# Fitting an antibody to the charged strands of a DUF222 protein

How does an antibody hold a surface where exposed strands mix charged side chains with small hydrophobic patches? Every polar group it covers gives up water and needs a partner in return. That is the problem posed by our target, a bacterial DUF222 domain-containing protein.

Target sequence: MVEYLIDRRGGFTGLPASGTCTDQSLDPEARRALDGLLDSPGSLPDDPGADRFTYTVTRVSGSARTTRAIPESLLPDAVRQVVKEQI

Starting antibody Fv: VH: QVQLVQSGGGLVQPGGSLRVSCAASGFTFSKYIMDWVRQAPGKGFEWVGRSQKLLGKWTTEYAASVRGRFTISRHTSEDLLYLELNTVKTEDTAVYFCARDLNPNADIRISQTGFDIWGQGTMVTVSS VL: DIQMTQSPSSVSASVGDRVIITCRASQGIYDFLAWYQQKPGRAPRLLIYDADKLQSGVPSRFSGRGSGTEFTLTINSLQPEDFATYYCQQDRSRPLTFGGGTKVEIK

Predicted complex (target, then binder):
């Protein structure tokens, strides 16, 4: 089973938010898009504007982990929806 | 040789401000995630915050206990990391450590857990 | 927040003893755990990263095990320089959190 740890940063308030999902909890299209972003060569472009969220996604597969910063505009909706604010 | 040398600190009254500095040498400072961690006298450790580069931009992150009162910044041309403590409370009394994360880049493909280089610590005492 | 509970809080031991220190996480942290040694008045020293990997320059008598929620640090043959306080630390989620420490003292 592959797990994804999602941390959100930025936005107007700056409040932290996080969530988790798995390769079994995501529809296949969202999972393929997320894996494509994590495996993409080079840096991902940032969103314009100071108020946009940035997500740090860690994919955990056995003993391996991959961590990337992903701009909000590129994150699949299904992944973004697992994120909940922490107070 | 790789090292973090701290300076600053001292005695401050509640509500006051001061700055702790951390000077890096022997490694490419701008390529590492850097954290602040504190230890109250006779106690364990509390994470204070982090400075890292995400999507080409320097970002900072803080523990809830200090968010809005403390500021982490870098002076990259001089390899300096700063912690500014504002509106301090007696519970902020601690030895403050800067620490280098094992991970050398915010966009890393393989990440690791641990701080491999620590500054010597700087005592901050908040007392009226 | 993920709470890290260390046990025992202290242990009295003799040179040559085998010492086992336990760290428990309040939720699964995979292998995202480090162990540190701290002597009085000093900065911590990284011993183990990623739960079971020995940091460069650390003697092989130190070893780490575990994943998920239960982790151990073992000192196989205690040496005089090993009398110190030991801490675990998780990096699965922010805030990063530490165990309360285990003081290893001379018997």
């Amino acid at each position: 089973m592959v797990e994804y740890l999602i941390d959100r940063r930025g936005g107007f308030t700056g409040l932290p938010a996080s969530g988790t999902c798995t390769d079994q909890s995501l529809d296949p299209e969202a999972r393929r898009a997320l894996d494509g972003l994590l495996d993409s060569p080079g840096s991902l472009p940032d969103d314009p504007g100071a108020d946009r969220f940035t997500y740090t996604v860690t994919r955990v597969s056995g003993s391996a982990r991959t961590t990337r910063a992903i701009p909000e505009s590129l994150l699949p909706d299904a992944v973004r929806q697992v994120v909940k604010e922490q107070i | 040789q790789v090292q973090l040398v701290q300076s600053g600190g001292g005695l401050v009254q509640p509500g006051g401000s001061l700055r702790v500095s951390c000077a890096a040498s022997g490694f490419t400072f701008s390529k590492y995630i850097m954290d602040w961690v504190r230890q109250a006298p006779g106690k364990g450790f509390e994470w204070v915050g982090r400075s890292q580069k995400l999507l080409g931009k320097w970002t900072t992150e803080y523990a809830a206990s200090v968010r809005g009162r403390f500021t982490i910044s870098r002076h990259t041309s001089e390899d300096l990391l700063y912690l500014e403590l504002n509106t301090v409370k007696t519970e902020d009394t601690a030895v403050y450590f800067c620490a280098r994360d094992l991970n050398p880049n915010a966009d890393i493909r393989i990440s690791q857990t641990g701080f491999d280089i620590w500054g010597q610590g700087t005592m901050v005492t908040v007392s009226s | 927040d993920i709470q890290m509970t260390q046990s025992p809080s202290s242990v009295s031991a003799s040179v040559g003893d085998r010492v086992i220190i336990t760290c428990r996480a309040s939720q699964g942290i995979y292998d995202f755990l480090a162990w540190y040694q701290q002597k009085p008045g000093r900065a911590p020293r990284l011993l183990i990263y990623d739960a079971d990997k020995l940091q460069s320059g650390v003697p092989s008598r130190f070893s780490g095990r575990g994943s998920g929620t239960e982790f151990t640090l073992t000192i196989n043959s205690l040496q005089p320089e090993d009398f110190a306080t030991y801490y675990c630390q998780q990096d699965r989620s922010r805030p990063l959190t530490f165990g309360g420490g285990t003081k290893v003292e001379i018997k």

Nothing here has been tested at the bench: all structures and effects on binding are computed. Numbering runs sequentially along each chain, rather than by an antibody scheme. Each round makes replacements in the baseline, the best design so far, and is compared with it.

## The target's arginines and the heavy-chain loops

Round 1. How do heavy-chain S111T, light-chain D31N and light-chain R94E together affect the favourability of binding?

Result: It is predicted to go up, and all three enter the baseline. Light-chain R94 sits near the like charge of target R9, whereas E94 forms a salt bridge with it. Light-chain D31 only grazes target S63, while N31 hydrogen-bonds to target R65. Heavy-chain T111 drops the serine's contacts with target R65 and T67.

Nearby, heavy-chain R109 loses a hydrogen bond to target T66, but heavy-chain D107 gains bonds to target S43 and the A69 backbone. The charge reversal is an appealing explanation, although no replacement is isolated.

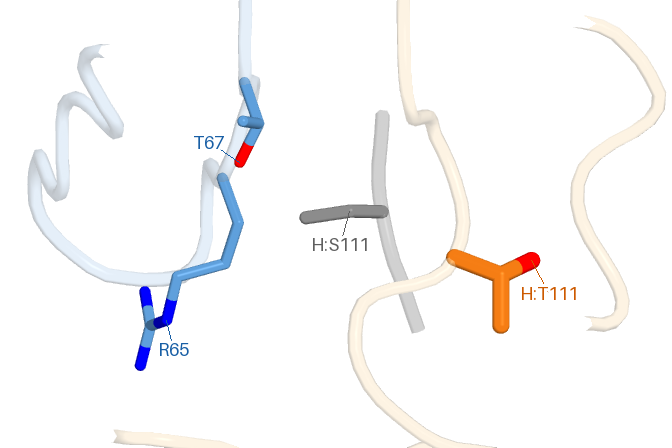
Heavy-chain S111T beside target R65 and T67, with the old side chain gray, the new one orange and target residues blue. Here and below, any dashes link polar atoms that lie close in one sampled model; the text follows the consensus of the predictions, so the two can differ.

Round 2. Weaker or stronger: the binder with heavy-chain L55W and D107L?

Result: Much weaker, by prediction, with no reliable placement on the target. In the baseline, L55 in CDR-H2 rests against target D46, A69 and P71, and D107 in CDR-H3 bonds to target S43. Tryptophan may be too bulky, and leucine cannot make a side-chain hydrogen bond. Either could be responsible.

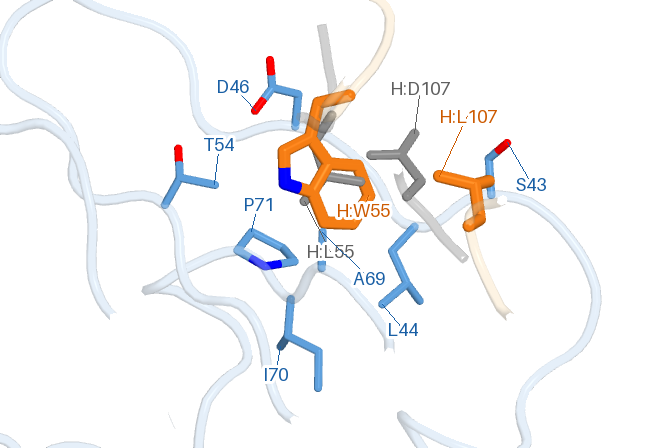
Heavy-chain L55W and D107L among target S43, D46, A69 and P71.

Round 3. Are heavy-chain R109L and light-chain R92D worth making?

Result: Probably not; predicted binding falls sharply and the docking becomes uncertain. In the baseline, R109 pairs backbone to backbone with target T67, and R92 lies against target L5. A short, charged aspartate may cover that leucine poorly, but the two effects cannot be separated.

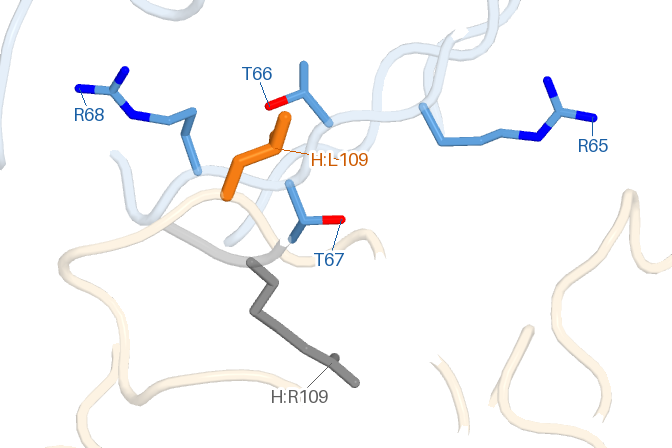
Heavy-chain R109L, overlaid on the baseline pose, beside target R65 through R68.

Round 4. Do heavy-chain L54M and R109N weaken or strengthen the grip?

Result: They are predicted to weaken it. L54 nestles among target R9, T54, T56 and A69, while methionine keeps only A69. N109 retains the backbone bond to target T67 but loses the packing there. Light-chain N31 gains a bond to the target S63 backbone, while heavy-chain D107 leaves target A69 and heavy-chain R67 leaves target P16.

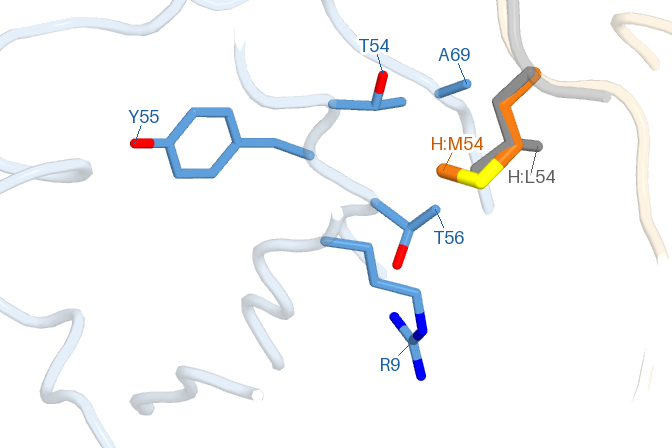
Heavy-chain L54M near target R9, T54, T56 and A69.

Round 5. What does heavy-chain R109N alone do to the favourability of binding?

Result: It is essentially unaffected in the prediction, and the baseline stays. The packing against target T67 goes, but the backbone bond survives, as it needs no particular side chain. This points to L54M as the likelier cost in round 4: branched leucine seems to fill its niche better than methionine.

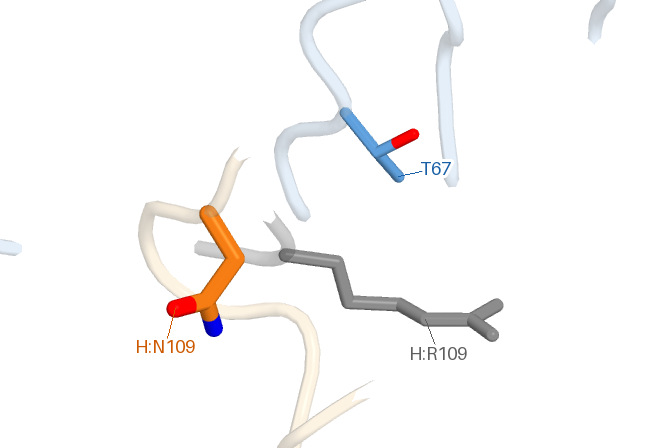
Heavy-chain R109N beside target T67.

Round 6. Weaker or stronger with heavy-chain G56F?

Result: Weaker, the model predicts. The CDR-H2 glycine has no lasting target contact, and phenylalanine reaches target D46. Heavy-chain K57 and I108 also gain contacts, with target R52 and T66 respectively. Yet heavy-chain D107 loses its bond to target S43 and its packing against S43 and A69. The added ring may shift the fit at that residue's expense.

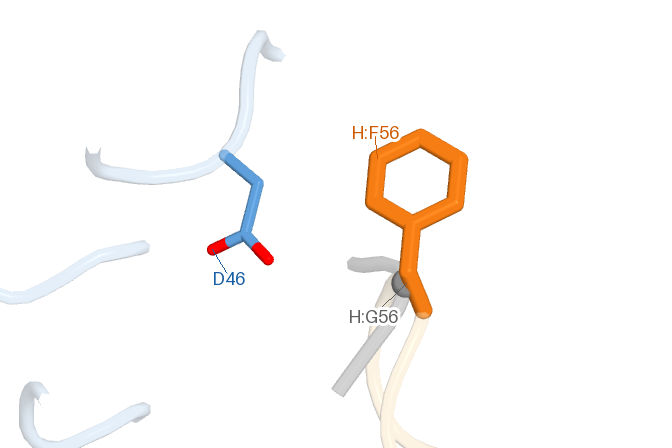
Heavy-chain G56F beside target D46.

## CDR-L1 and the patch around target L5

Round 7. Is light-chain F32I worth making?

Result: Probably not; a large loss of binding is predicted. Phenylalanine touches target L5 and R65, while isoleucine touches only R65, and heavy-chain I108 slips off target G42. These modest changes do not fully explain the drop. A flat ring may suit the neighbouring arginine better than a branched aliphatic group does.

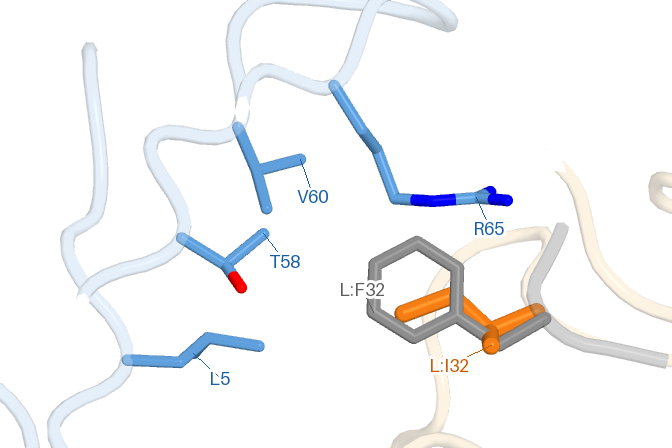
Light-chain F32I among target L5, T58, V60 and R65.

Round 8. Does light-chain Y30E weaken or strengthen the grip?

Result: It greatly weakens the predicted grip, leaving no dependable pose. Tyrosine does two jobs here, covering target L5 and V60 while hydrogen-bonding to target E3. Glutamate would offer less hydrophobic surface and bring a negative charge toward E3, which plausibly explains the loss.

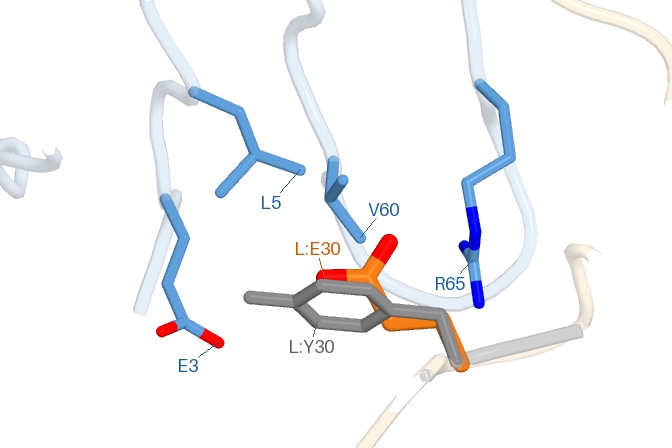
Light-chain Y30E, overlaid on the baseline pose, near target E3, L5, V60 and R65.

## Around target A69

Round 9. How is the favourability of binding affected by heavy-chain D107W with light-chain N31D?

Result: It is predicted to go down steeply. D31 turns a hydrogen bond with target R65 into a salt bridge. W107 still touches target S43 but loses the hydrogen bonds to S43 and A69, and heavy-chain I108 leaves target G42. The contacts cast suspicion on the tryptophan, though this pair alone cannot settle it.

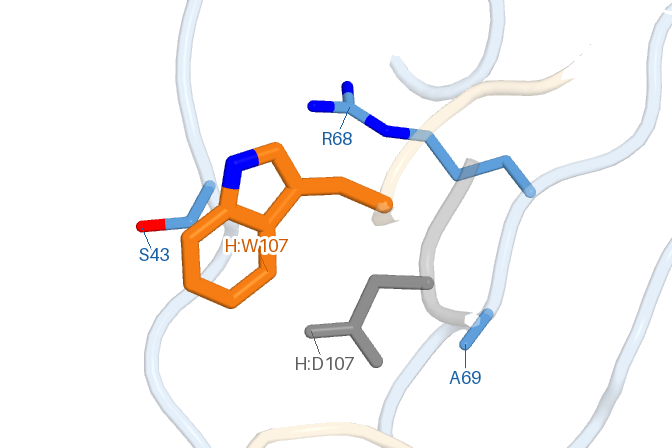
Heavy-chain D107W near target S43, R68 and A69.

Round 10. Weaker or stronger with heavy-chain L55E, T59N and I108L?

Result: Far weaker, as modelled. E55 still touches target A69 and P71 but puts a negative charge beside target D46. Position 59 has no persistent target contact either way. I108 lies against target G42 and R68, whereas L108 merely brushes T66 and T67.

Heavy-chain T111 gains a bond to target R65, but heavy-chain D107 and R67 lose target S43 and P16, respectively. Charge repulsion and looser packing are both plausible causes.

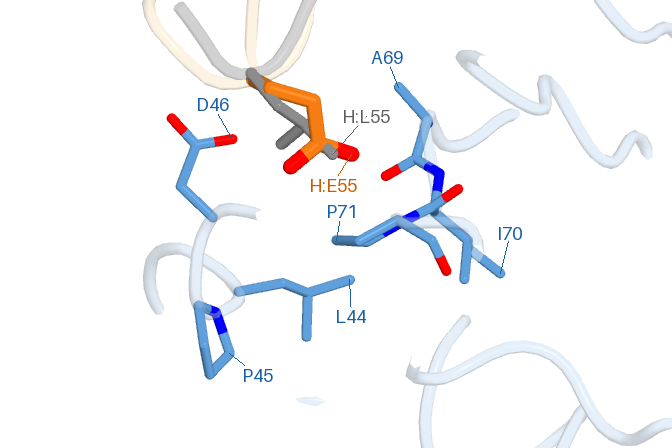
Heavy-chain L55E near target D46, A69 and P71.

## Along the strand bearing target R65 and T67

Round 11. Are heavy-chain R109Y and I110E worth making?

Result: Probably, yes. A gain in binding is predicted, and both join the baseline. Y109 preserves the backbone bond and packing with target T67. E110, like the isoleucine, only skims target R65, and now T66 too.

The clearer changes are nearby. Heavy-chain I108 trades target G42 for T66, heavy-chain T111 bonds to the target T67 backbone, and light-chain N31 adds a backbone bond with target R65. The loop may sit better, and its more negative charge may suit this arginine-rich strand, but neither replacement can claim the credit alone.

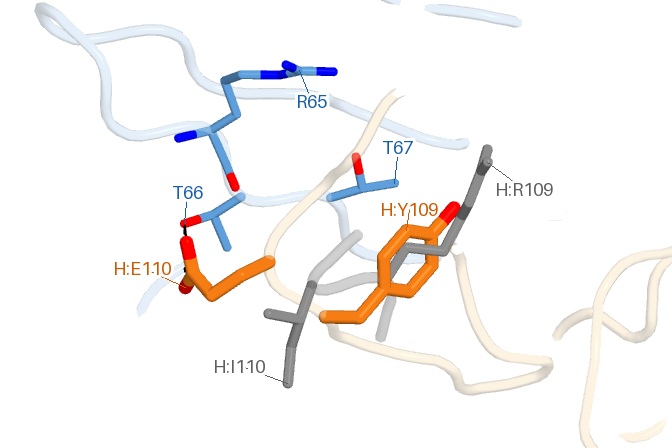
Heavy-chain R109Y and I110E along target R65, T66 and T67.

Round 12. Do heavy-chain L55F and Y109W weaken or strengthen the grip?

Result: The prediction is that they weaken it. F55 keeps the leucine's contacts and adds target I70, while W109 holds target T67 as tyrosine does. However, heavy-chain L54 loses target A69, and heavy-chain T111 swaps its bond to the target T67 backbone for one with R65. Larger rings may displace their neighbours, though the contacts give no clear verdict.

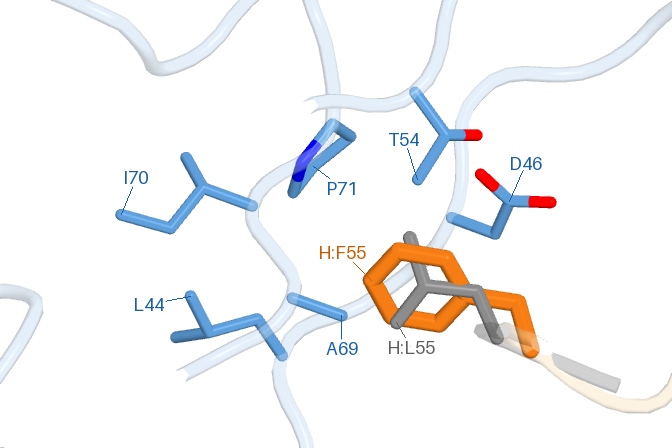
Heavy-chain L55F among target D46, T54, A69, I70 and P71.

Round 13. What happens to the favourability of binding with heavy-chain T113L and light-chain R92F?

Result: It goes down markedly in the prediction. T113 hydrogen-bonds to target R65, which leucine scarcely reaches. F92 touches target L5, as the arginine does. A backbone bond with target R65 is lost at light-chain N31 and gained at heavy-chain T111. Less polar surroundings may suit R65 poorly, but the size of the drop is not explained.

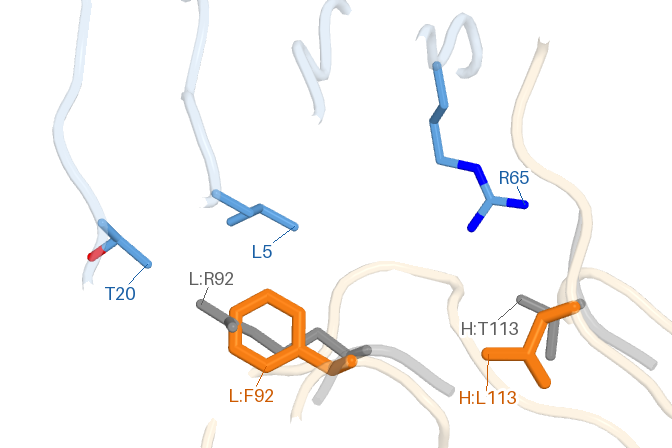
Light-chain R92F and heavy-chain T113L near target L5, T20 and R65.

Round 14. Weaker or stronger with heavy-chain Y109N, heavy-chain E110P and light-chain F32Y?

Result: Much weaker by prediction, and no trustworthy pose emerges. In the baseline, Y109 pairs with target T67, E110 skims target R65 and T66, and F32 contacts target L5, T58, V60 and R65. Asparagine is tolerated at 109 in round 5, so suspicion falls more on proline, which constrains the backbone, or on the added hydroxyl at 32.

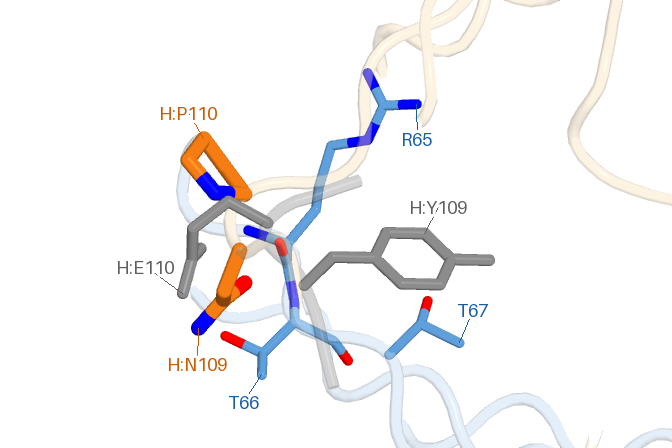
Heavy-chain Y109N and E110P, overlaid on the baseline pose, beside target R65, T66 and T67.

Round 15. Is light-chain N31D worth making on its own?

Result: Probably, yes. Predicted binding improves, and the replacement is kept. The asparagine's hydrogen bonds to target R65 give way to packing and a salt bridge, and heavy-chain T111 gains a backbone bond with R65. Heavy-chain T113 loses its bond to that arginine, and light-chain F32 loses target L5 and V60.

Charge pairing apparently outweighs those losses. This restores the starting residue, suggesting that round 1 gains despite D31N and that D107W drives the loss in round 9.

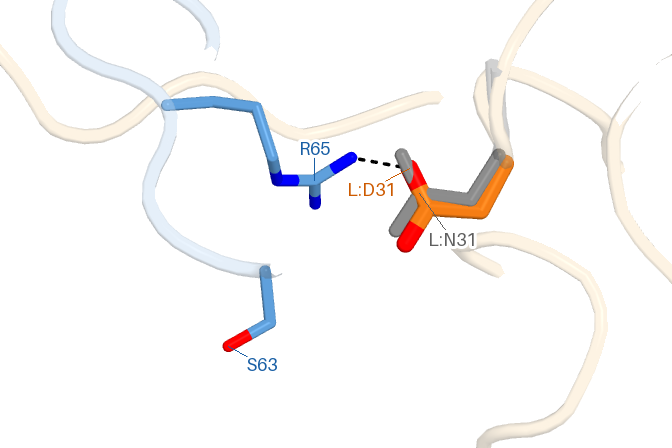
Light-chain N31D near target S63 and R65.

## The whole interface

The round 15 design is the best overall, with a confidently modelled interface and far better predicted binding than the start. It carries heavy-chain R109Y, I110E and S111T, and light-chain R94E.

Final sequence: VH: QVQLVQSGGGLVQPGGSLRVSCAASGFTFSKYIMDWVRQAPGKGFEWVGRSQKLLGKWTTEYAASVRGRFTISRHTSEDLLYLELNTVKTEDTAVYFCARDLNPNADIYETQTGFDIWGQGTMVTVSS VL: DIQMTQSPSSVSASVGDRVIITCRASQGIYDFLAWYQQKPGRAPRLLIYDADKLQSGVPSRFSGRGSGTEFTLTINSLQPEDFATYYCQQDRSEPLTFGGGTKVEIK

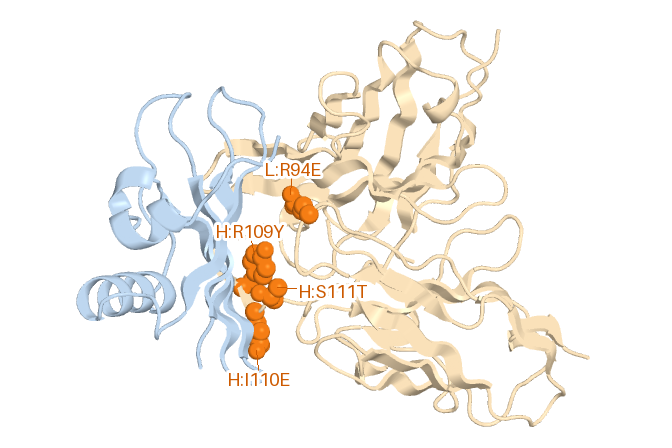
The final complex, with the target pale blue, the binder pale orange and side chains that differ from the start as orange spheres.

What, then, does this target want? The predictions favor complementary charges: light-chain D31 and D50 for target R65, light-chain E94 and heavy-chain E61 for target R9, and heavy-chain K57 for target D46. They favor a CDR-H3 backbone paired with target R65, T67 and A69, with aspartate at heavy-chain 107 reaching target S43 and some freedom of side chain at 109.

For packing, they favor leucines at heavy-chain 54 and 55, tyrosine at light-chain 30 over target E3, L5 and V60, and phenylalanine at light-chain 32 against target R65. They disfavor acids facing target E3 or D46, and bulky rings at heavy-chain 55, 56 or 107, although the evidence at 55 and 107 comes only from combined replacements.